The target is a DUF5615 domain-containing protein from Haliscomenobacteraceae.

Target sequence: MSDIQFYLDEHIPKAVAKGLKQRGIEVFTCVELNSLGFSDVQHLTLAQQNMWVMVTQDNDFLILHAQGFQHTGIVFVTRPLNIGEFIHGLLLVHEILSNEEMIGHVEFL

Starting minibinder sequence: SNYPEIIDAMNMQELNEFIGTLKRIAREHVQDERKREVILGALDEAEGMTNIEEKSTLLRFIVGLMITVLKRAAAEAAAQ

Predicted complex (target, then binder):
């Protein structure tokens, strides 16, 4: 079972990525990957190619999931979270679920 | 399912009783020892919370994670 690696939506605060990295969790951001201008399909395709779990607040990713887009995991943020809530929630996802368990799955945060 | 709405309707005593039930489910049905320890630790954290909204929010999230773990374990067993 492989550890989850996260790919963060551009609207997720950079302090969340920093906090997760400080805890030894693999996290990738749109700034680091120069993917800020990507469409939703391009974002999910990039995540799928790398076996990353997409973290997002954008309902368009849920629409893609419902339409049968094959992906390697989505954590959908259902409400506004502060930095600590974000880090705590993603830490629990990382500790409880494996990369394999997230394939094709949407987990709600 | 509507478990988030059910949890949000619980008072503090009901939430703590539900946490006890979830701990029993985790001990009996989560076979992976590491996952079980993390889940039990998160349930202990929720049980110690004194703010009902924070407790119910964390509890809803823990239940979601437990459902995912148990559904994936069941799907894996059926495929063997």

All structures and outcomes here are computed, with each effect inferred by comparing predicted interfaces rather than by measurement.

## Candidate 1: E37K

Here E37K keeps predicted binding steady. Binder position 37, on helix 3, makes no lasting contact with the target as either glutamate or lysine, which probably explains why reversing its charge matters so little. The starting design remains the baseline.

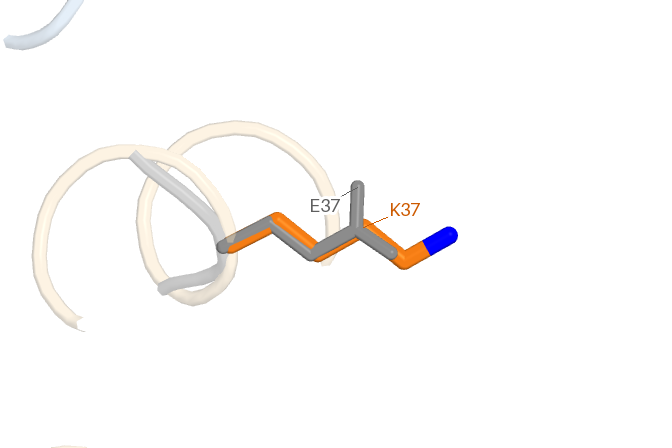
Close-up of E37K, with the old side chain gray and the new one orange; target residues, blue in these close-ups, are too distant to appear. Only one of the repeated predictions is pictured each time, with dashes for its possible hydrogen bonds; the discussion ignores those that don't recur across predictions.

## Candidate 2: E33K

When E33K is introduced, the modelled complex is about as tight as the baseline. This is another charge reversal on helix 3, and again neither side chain settles against the target. The binder keeps Glu33.

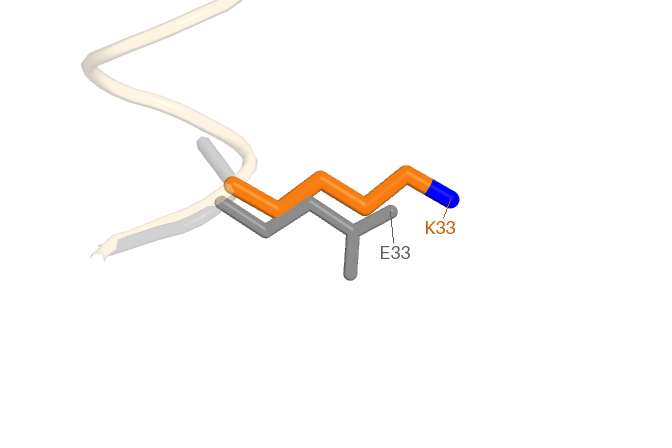
Close-up of E33K, with no target residue near enough to draw.

## Candidate 3: L65Y

With L65Y, predicted binding deteriorates relative to the baseline. The binder's Leu65, on helix 4, sits against a hydrophobic patch formed by the target's Leu92, Val93, Ile96 and Leu97. It also touches the target's Glu107, with which it makes a hydrogen bond involving the backbone.

Tyrosine reaches the target's Leu109 and hydrogen-bonds to the backbone of its Gly89, but gives up Leu97 and the bond to Glu107. Nearby, the binder's Phe61 comes away from the target's Leu92 and Val93. The ring seems to disturb the surrounding packing more than the new contacts can repay, so leucine stays.

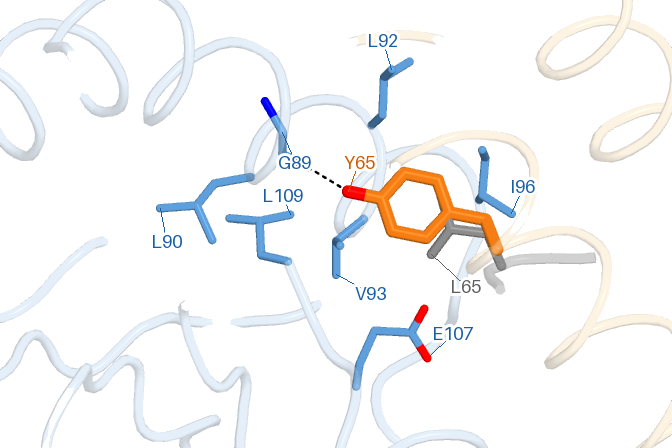
L65Y beside the target's Gly89, Leu92, Val93, Ile96, Glu107 and Leu109.

## Candidate 4: K35Y

Binding to the target under K35Y is predicted to be severely impaired. The binder's Lys35, on helix 3, uses both parts of its side chain: the hydrocarbon stem lies against the target's Ile96, and the charged tip forms a salt bridge with its Glu101. Tyrosine is neutral and only grazes these residues.

The binder's Arg72 picks up a salt bridge to that same glutamate, but loses its hydrogen bonds to the target backbone at Glu101 and Ile103. The binder's Thr68 also loses its bond to the target's His105. Removing the lysine appears to unsettle this whole polar cluster, and the substitution is dropped.

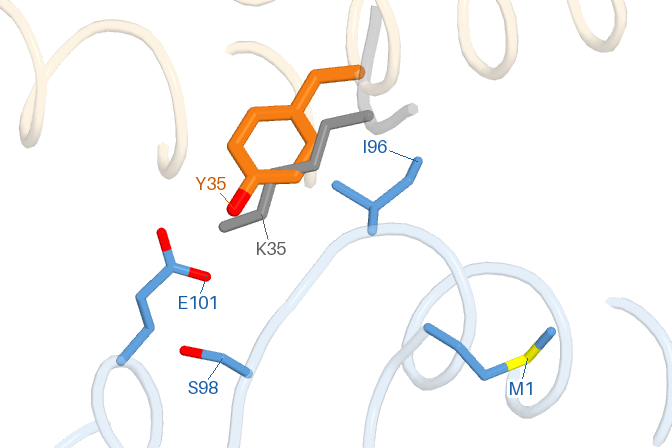
K35Y with the target's Met1, Ile96, Ser98 and Glu101.

## Candidate 5: V38Y

The V38Y variant's engagement with the target likely fades in the model. Valine and tyrosine at this helix 3 position both rest on the target's Glu95 and Ile96, so the extra bulk finds no new partner. Meanwhile the binder's Arg72 loses its hydrogen bonds to the target backbone. The ring may be too large to let the helices seat as before, and Val38 is retained.

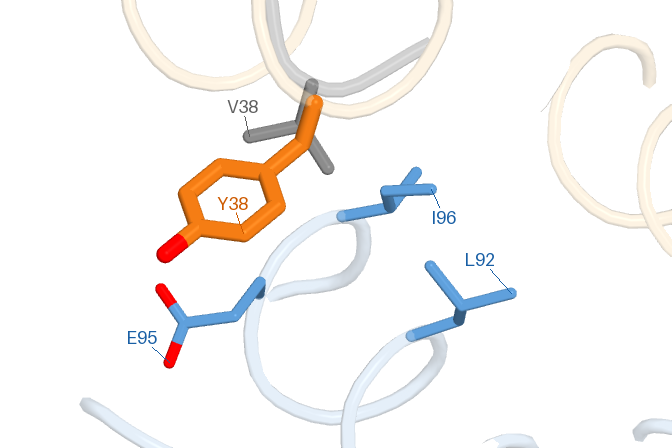
V38Y against the target's Leu92, Glu95 and Ile96.

## Candidate 6: L65M

Here L65M leaves predicted binding about where it was. Methionine covers the same hydrophobic patch as leucine, from the target's Leu92 to Leu97, though it no longer engages Glu107. A flexible aliphatic chain apparently adapts to this site where tyrosine's rigid ring does not.

The binder's Ala42 gains contact with the target's Leu92, while the binder's Arg72 again loses its bonds to the target backbone. Since that loss is tolerated here, it may not be enough to explain the V38Y result. The baseline keeps leucine.

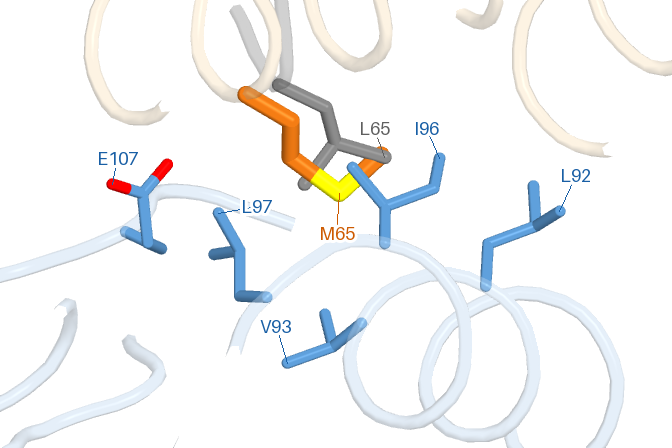
L65M among the target's Leu92, Val93, Ile96, Leu97 and Glu107.

## Candidate 7: I39V

When I39V is introduced, the predicted complex is essentially no different in strength. The binder's Ile39, on helix 3, leans on the target's Ile96, and valine still reaches it despite being a carbon smaller. With nothing gained, isoleucine stays.

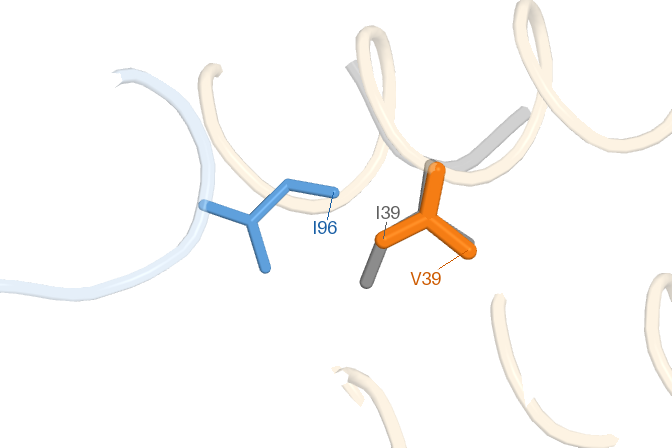
I39V next to the target's Ile96.

## Candidate 8: E45N

With E45N, computed binding falls below the baseline. The binder's Glu45, further along helix 3, hydrogen-bonds to the target's His88, and a carboxylate is a natural partner for a histidine ring. Asparagine can form hydrogen bonds too, but it is shorter and uncharged, and it makes no stable contact here. The missing bond is the likely cost, and glutamate is kept.

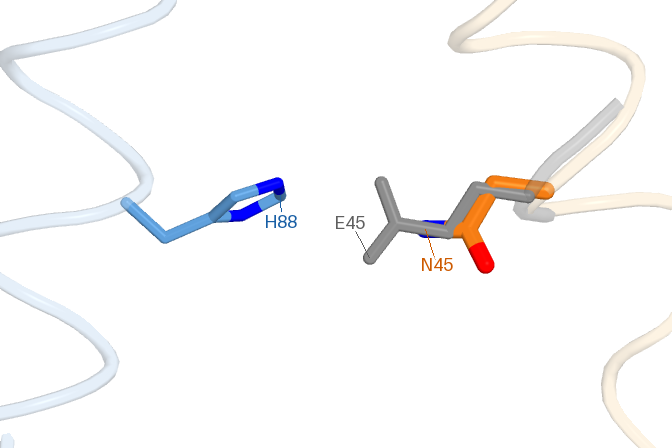
E45N near the target's His88.

## Candidate 9: L58A

Predicted binding to the target under L58A is impaired. The binder's Leu58, on helix 4, lies against the target's His88, giving that ring a nonpolar surface to complement its polar partner. Alanine cannot span the gap, and the binder's Leu65 also loses touch with the target's Leu92. Leu58 seems to support the packing along this helix, and it stays.

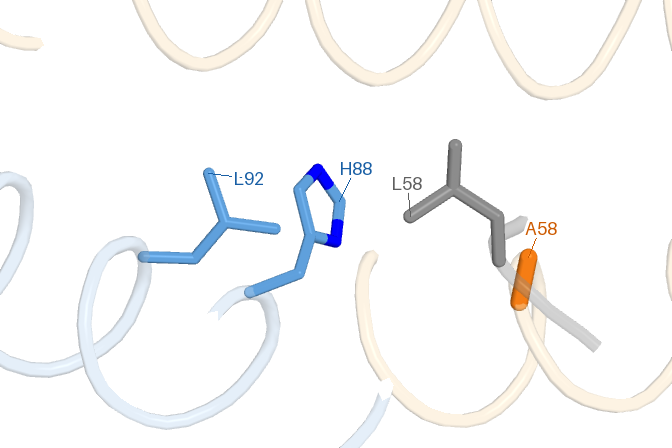
L58A with the target's His88 and Leu92.

## Candidate 10: R60A

The R60A variant's engagement with the target likely intensifies, according to the prediction. Neither arginine nor alanine at this helix 4 position holds a contact with the target, so the contacts do not explain the gain. The target's Arg79 is nearby, and removing a positive charge may ease repulsion, but that is conjecture. R60A is carried forward in the new baseline.

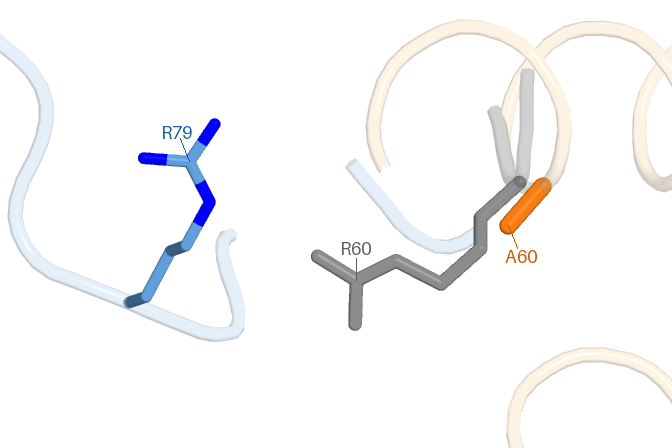
R60A and the target's Arg79.

## Candidate 11: E45H

Here E45H lowers predicted binding relative to the R60A baseline. Like asparagine, histidine fails to keep the hydrogen bond to the target's His88 and finds no other partner. Together these substitutions suggest that polarity alone is insufficient, and that the site needs glutamate's reach, its charge, or both. The binder keeps Glu45.

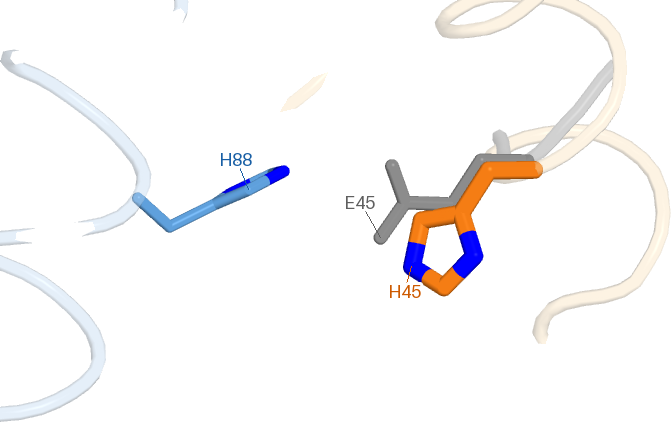
E45H near the target's His88.

## Candidate 12: Q13G

When Q13G is introduced, the computed complex is about as tight as before. Binder position 13 is on helix 2 and has no persistent target contact with either residue. Glycine generally destabilizes helices, but no such cost shows up in the predicted binding. The substitution is not adopted.

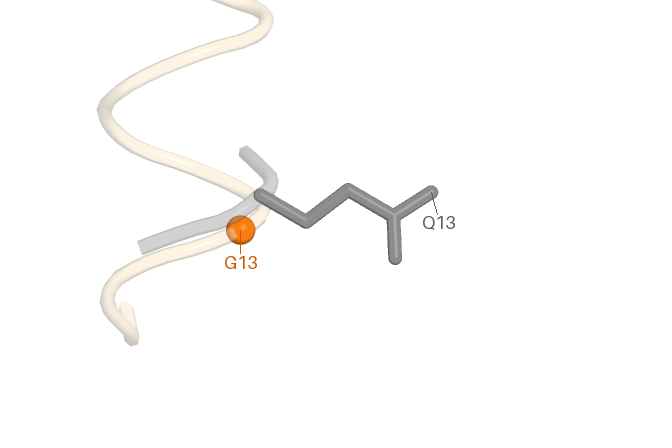
Close-up of Q13G, with no target residue within drawing range.

## Candidate 13: I39M

With I39M, modelled binding holds steady against the baseline. Methionine meets the target's Ile96 just as isoleucine and valine do, so the site seems indifferent to whether the side chain is branched. The binder retains Ile39.

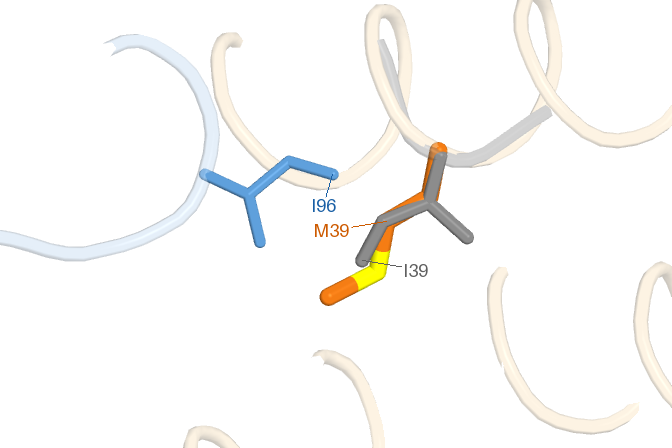
I39M next to the target's Ile96.

## Candidate 14: I39A

Binding to the target under I39A is expected to suffer. Alanine's methyl group only brushes the target's Ile96, which valine, isoleucine and methionine all reach comfortably. Binder position 39 therefore appears to tolerate different hydrophobic shapes, provided they are large enough to make contact. The baseline is unchanged.

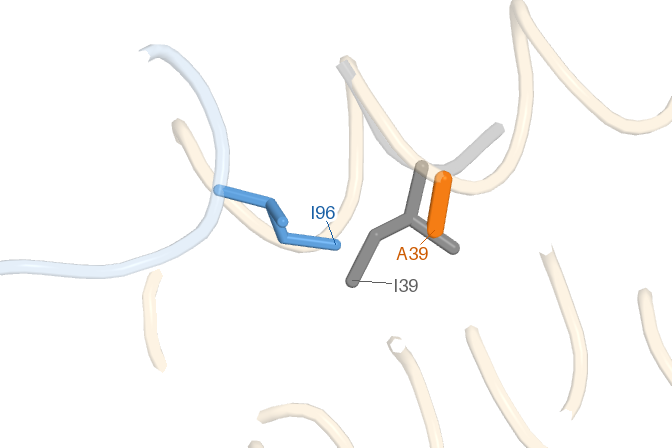
I39A with the target's Ile96.

## Candidate 15: E76K

The E76K variant's predicted engagement with the target likely strengthens. Binder position 76, near the end of helix 4, has no steady target contact before or after, but the interface adjusts elsewhere. The binder's Thr57, Leu58 and Phe61 gain packing against the target's Glu85, His88 and Leu81, respectively. In exchange, the binder's Arg34 loses a salt bridge to the target's Glu95, and its Lys35 and Phe61 lose packing against the target's Ile96 and Leu92, respectively.

One possibility is that lysine suits the acidic stretch around the target's Glu100 and Glu101 at long range, although no direct contact supports this. E76K joins R60A in the baseline.

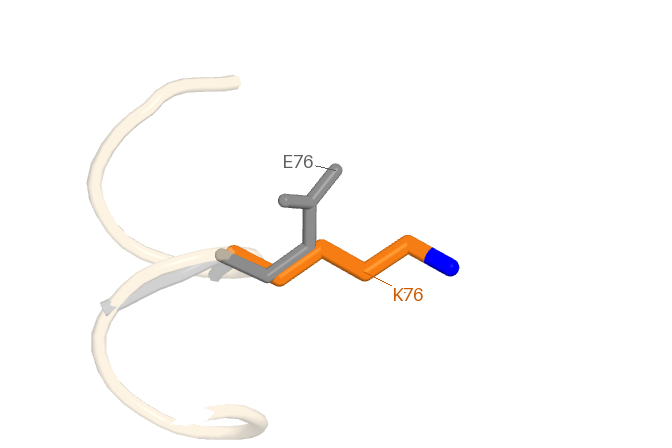
Close-up of E76K, with the old binder laid onto the new pose and no target residue near enough to draw.

## Candidate 16: T68L

Here T68L sharply lowers predicted binding. The binder's Thr68, on helix 4, nestles against the target's Leu97 and His105 while its hydroxyl hydrogen-bonds to the target's Glu107. Leucine preserves the packing but cannot make that bond, and probably leaves the carboxylate facing a bulkier, greasy neighbour.

Further along the helix, the binder's Thr57 and Phe61 come away from the target's Glu85, and Phe61 trades the target's Leu81 for Leu92 and Val93. A small polar residue seems to fit position 68 much better, and threonine stays.

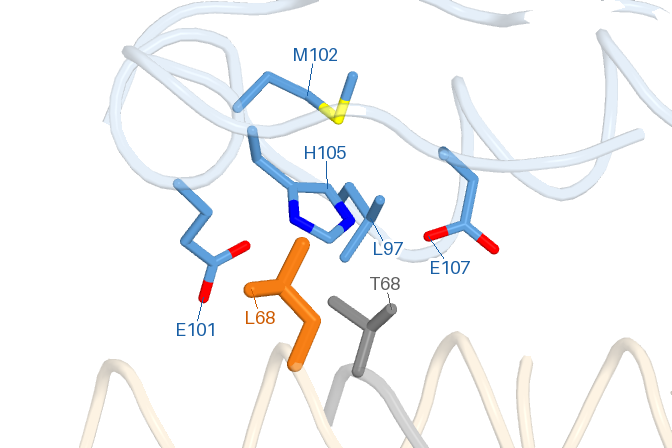
T68L among the target's Leu97, Glu101, Met102, His105 and Glu107.

## Candidate 17: K35L

When K35L is introduced, the predicted complex is far weaker. In this baseline the binder's Lys35 hydrogen-bonds to the backbone of the target's Ile96 and forms a salt bridge with its Glu101. Leucine can do neither, and instead lies against the target's Glu95 and Ile96.

The pose shifts, separating the binder's Val38 from the target's Ile96 and breaking the bond between the binder's Glu45 and the target's His88. New contacts from the binder's Arg34 do not make up for this. With both tyrosine and leucine faring so poorly, the charged tip looks like the important feature, and lysine is retained.

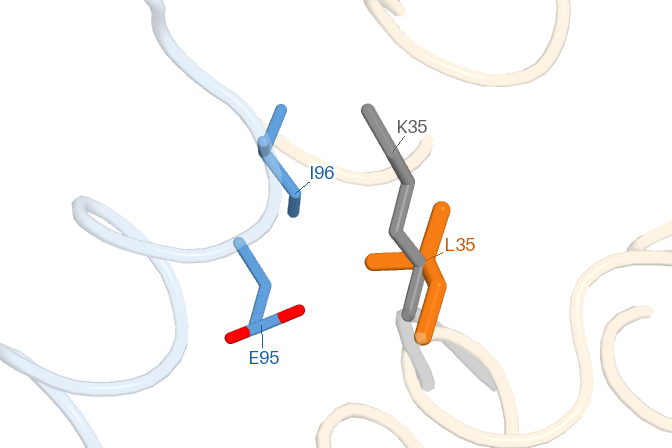
K35L with the target's Glu95 and Ile96, the old binder laid onto the new pose.

## The resulting design

The best design is R60A/E76K, which has a confidently modelled interface and is predicted to bind far better than the start.

Final sequence: SNYPEIIDAMNMQELNEFIGTLKRIAREHVQDERKREVILGALDEAEGMTNIEEKSTLLAFIVGLMITVLKRAAAKAAAQ

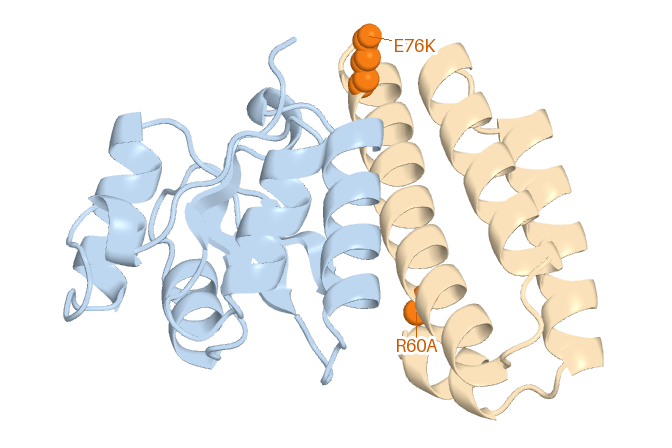
The whole final complex, with the target pale blue, the binder pale orange and the side chains that differ from the start as orange spheres.

The predictions favor a binder that covers the target's hydrophobic patch around Leu92, Val93, Ile96 and Leu97 with moderately sized aliphatic side chains from helices 3 and 4. That means leucine or methionine at binder position 65, valine at 38, and isoleucine, valine or methionine at 39. The binder's Leu58 extends the packing to the target's His88. Its Phe61, never substituted, lies against the target's Leu81, Glu85, Gly89 and Leu109.

Around that core, the models favor specific polar partners: the binder's Lys35 for the target's Glu101, Thr68 for Glu107, and Glu45 for His88. The binder's Arg72 and Asp8 add salt bridges to the target's Glu101 and Arg79, respectively, though their contributions are untested. Alanine at binder position 60 and lysine at 76 are preferred without steady contact, so residues outside the interface deserve attention.

The predictions argue against tyrosine at binder positions 38 and 65, alanine at 39 and 58, and asparagine or histidine at 45. Above all, they disfavor trading the binder's Lys35 or Thr68 for a largely hydrophobic side chain that leaves a target glutamate without that partner.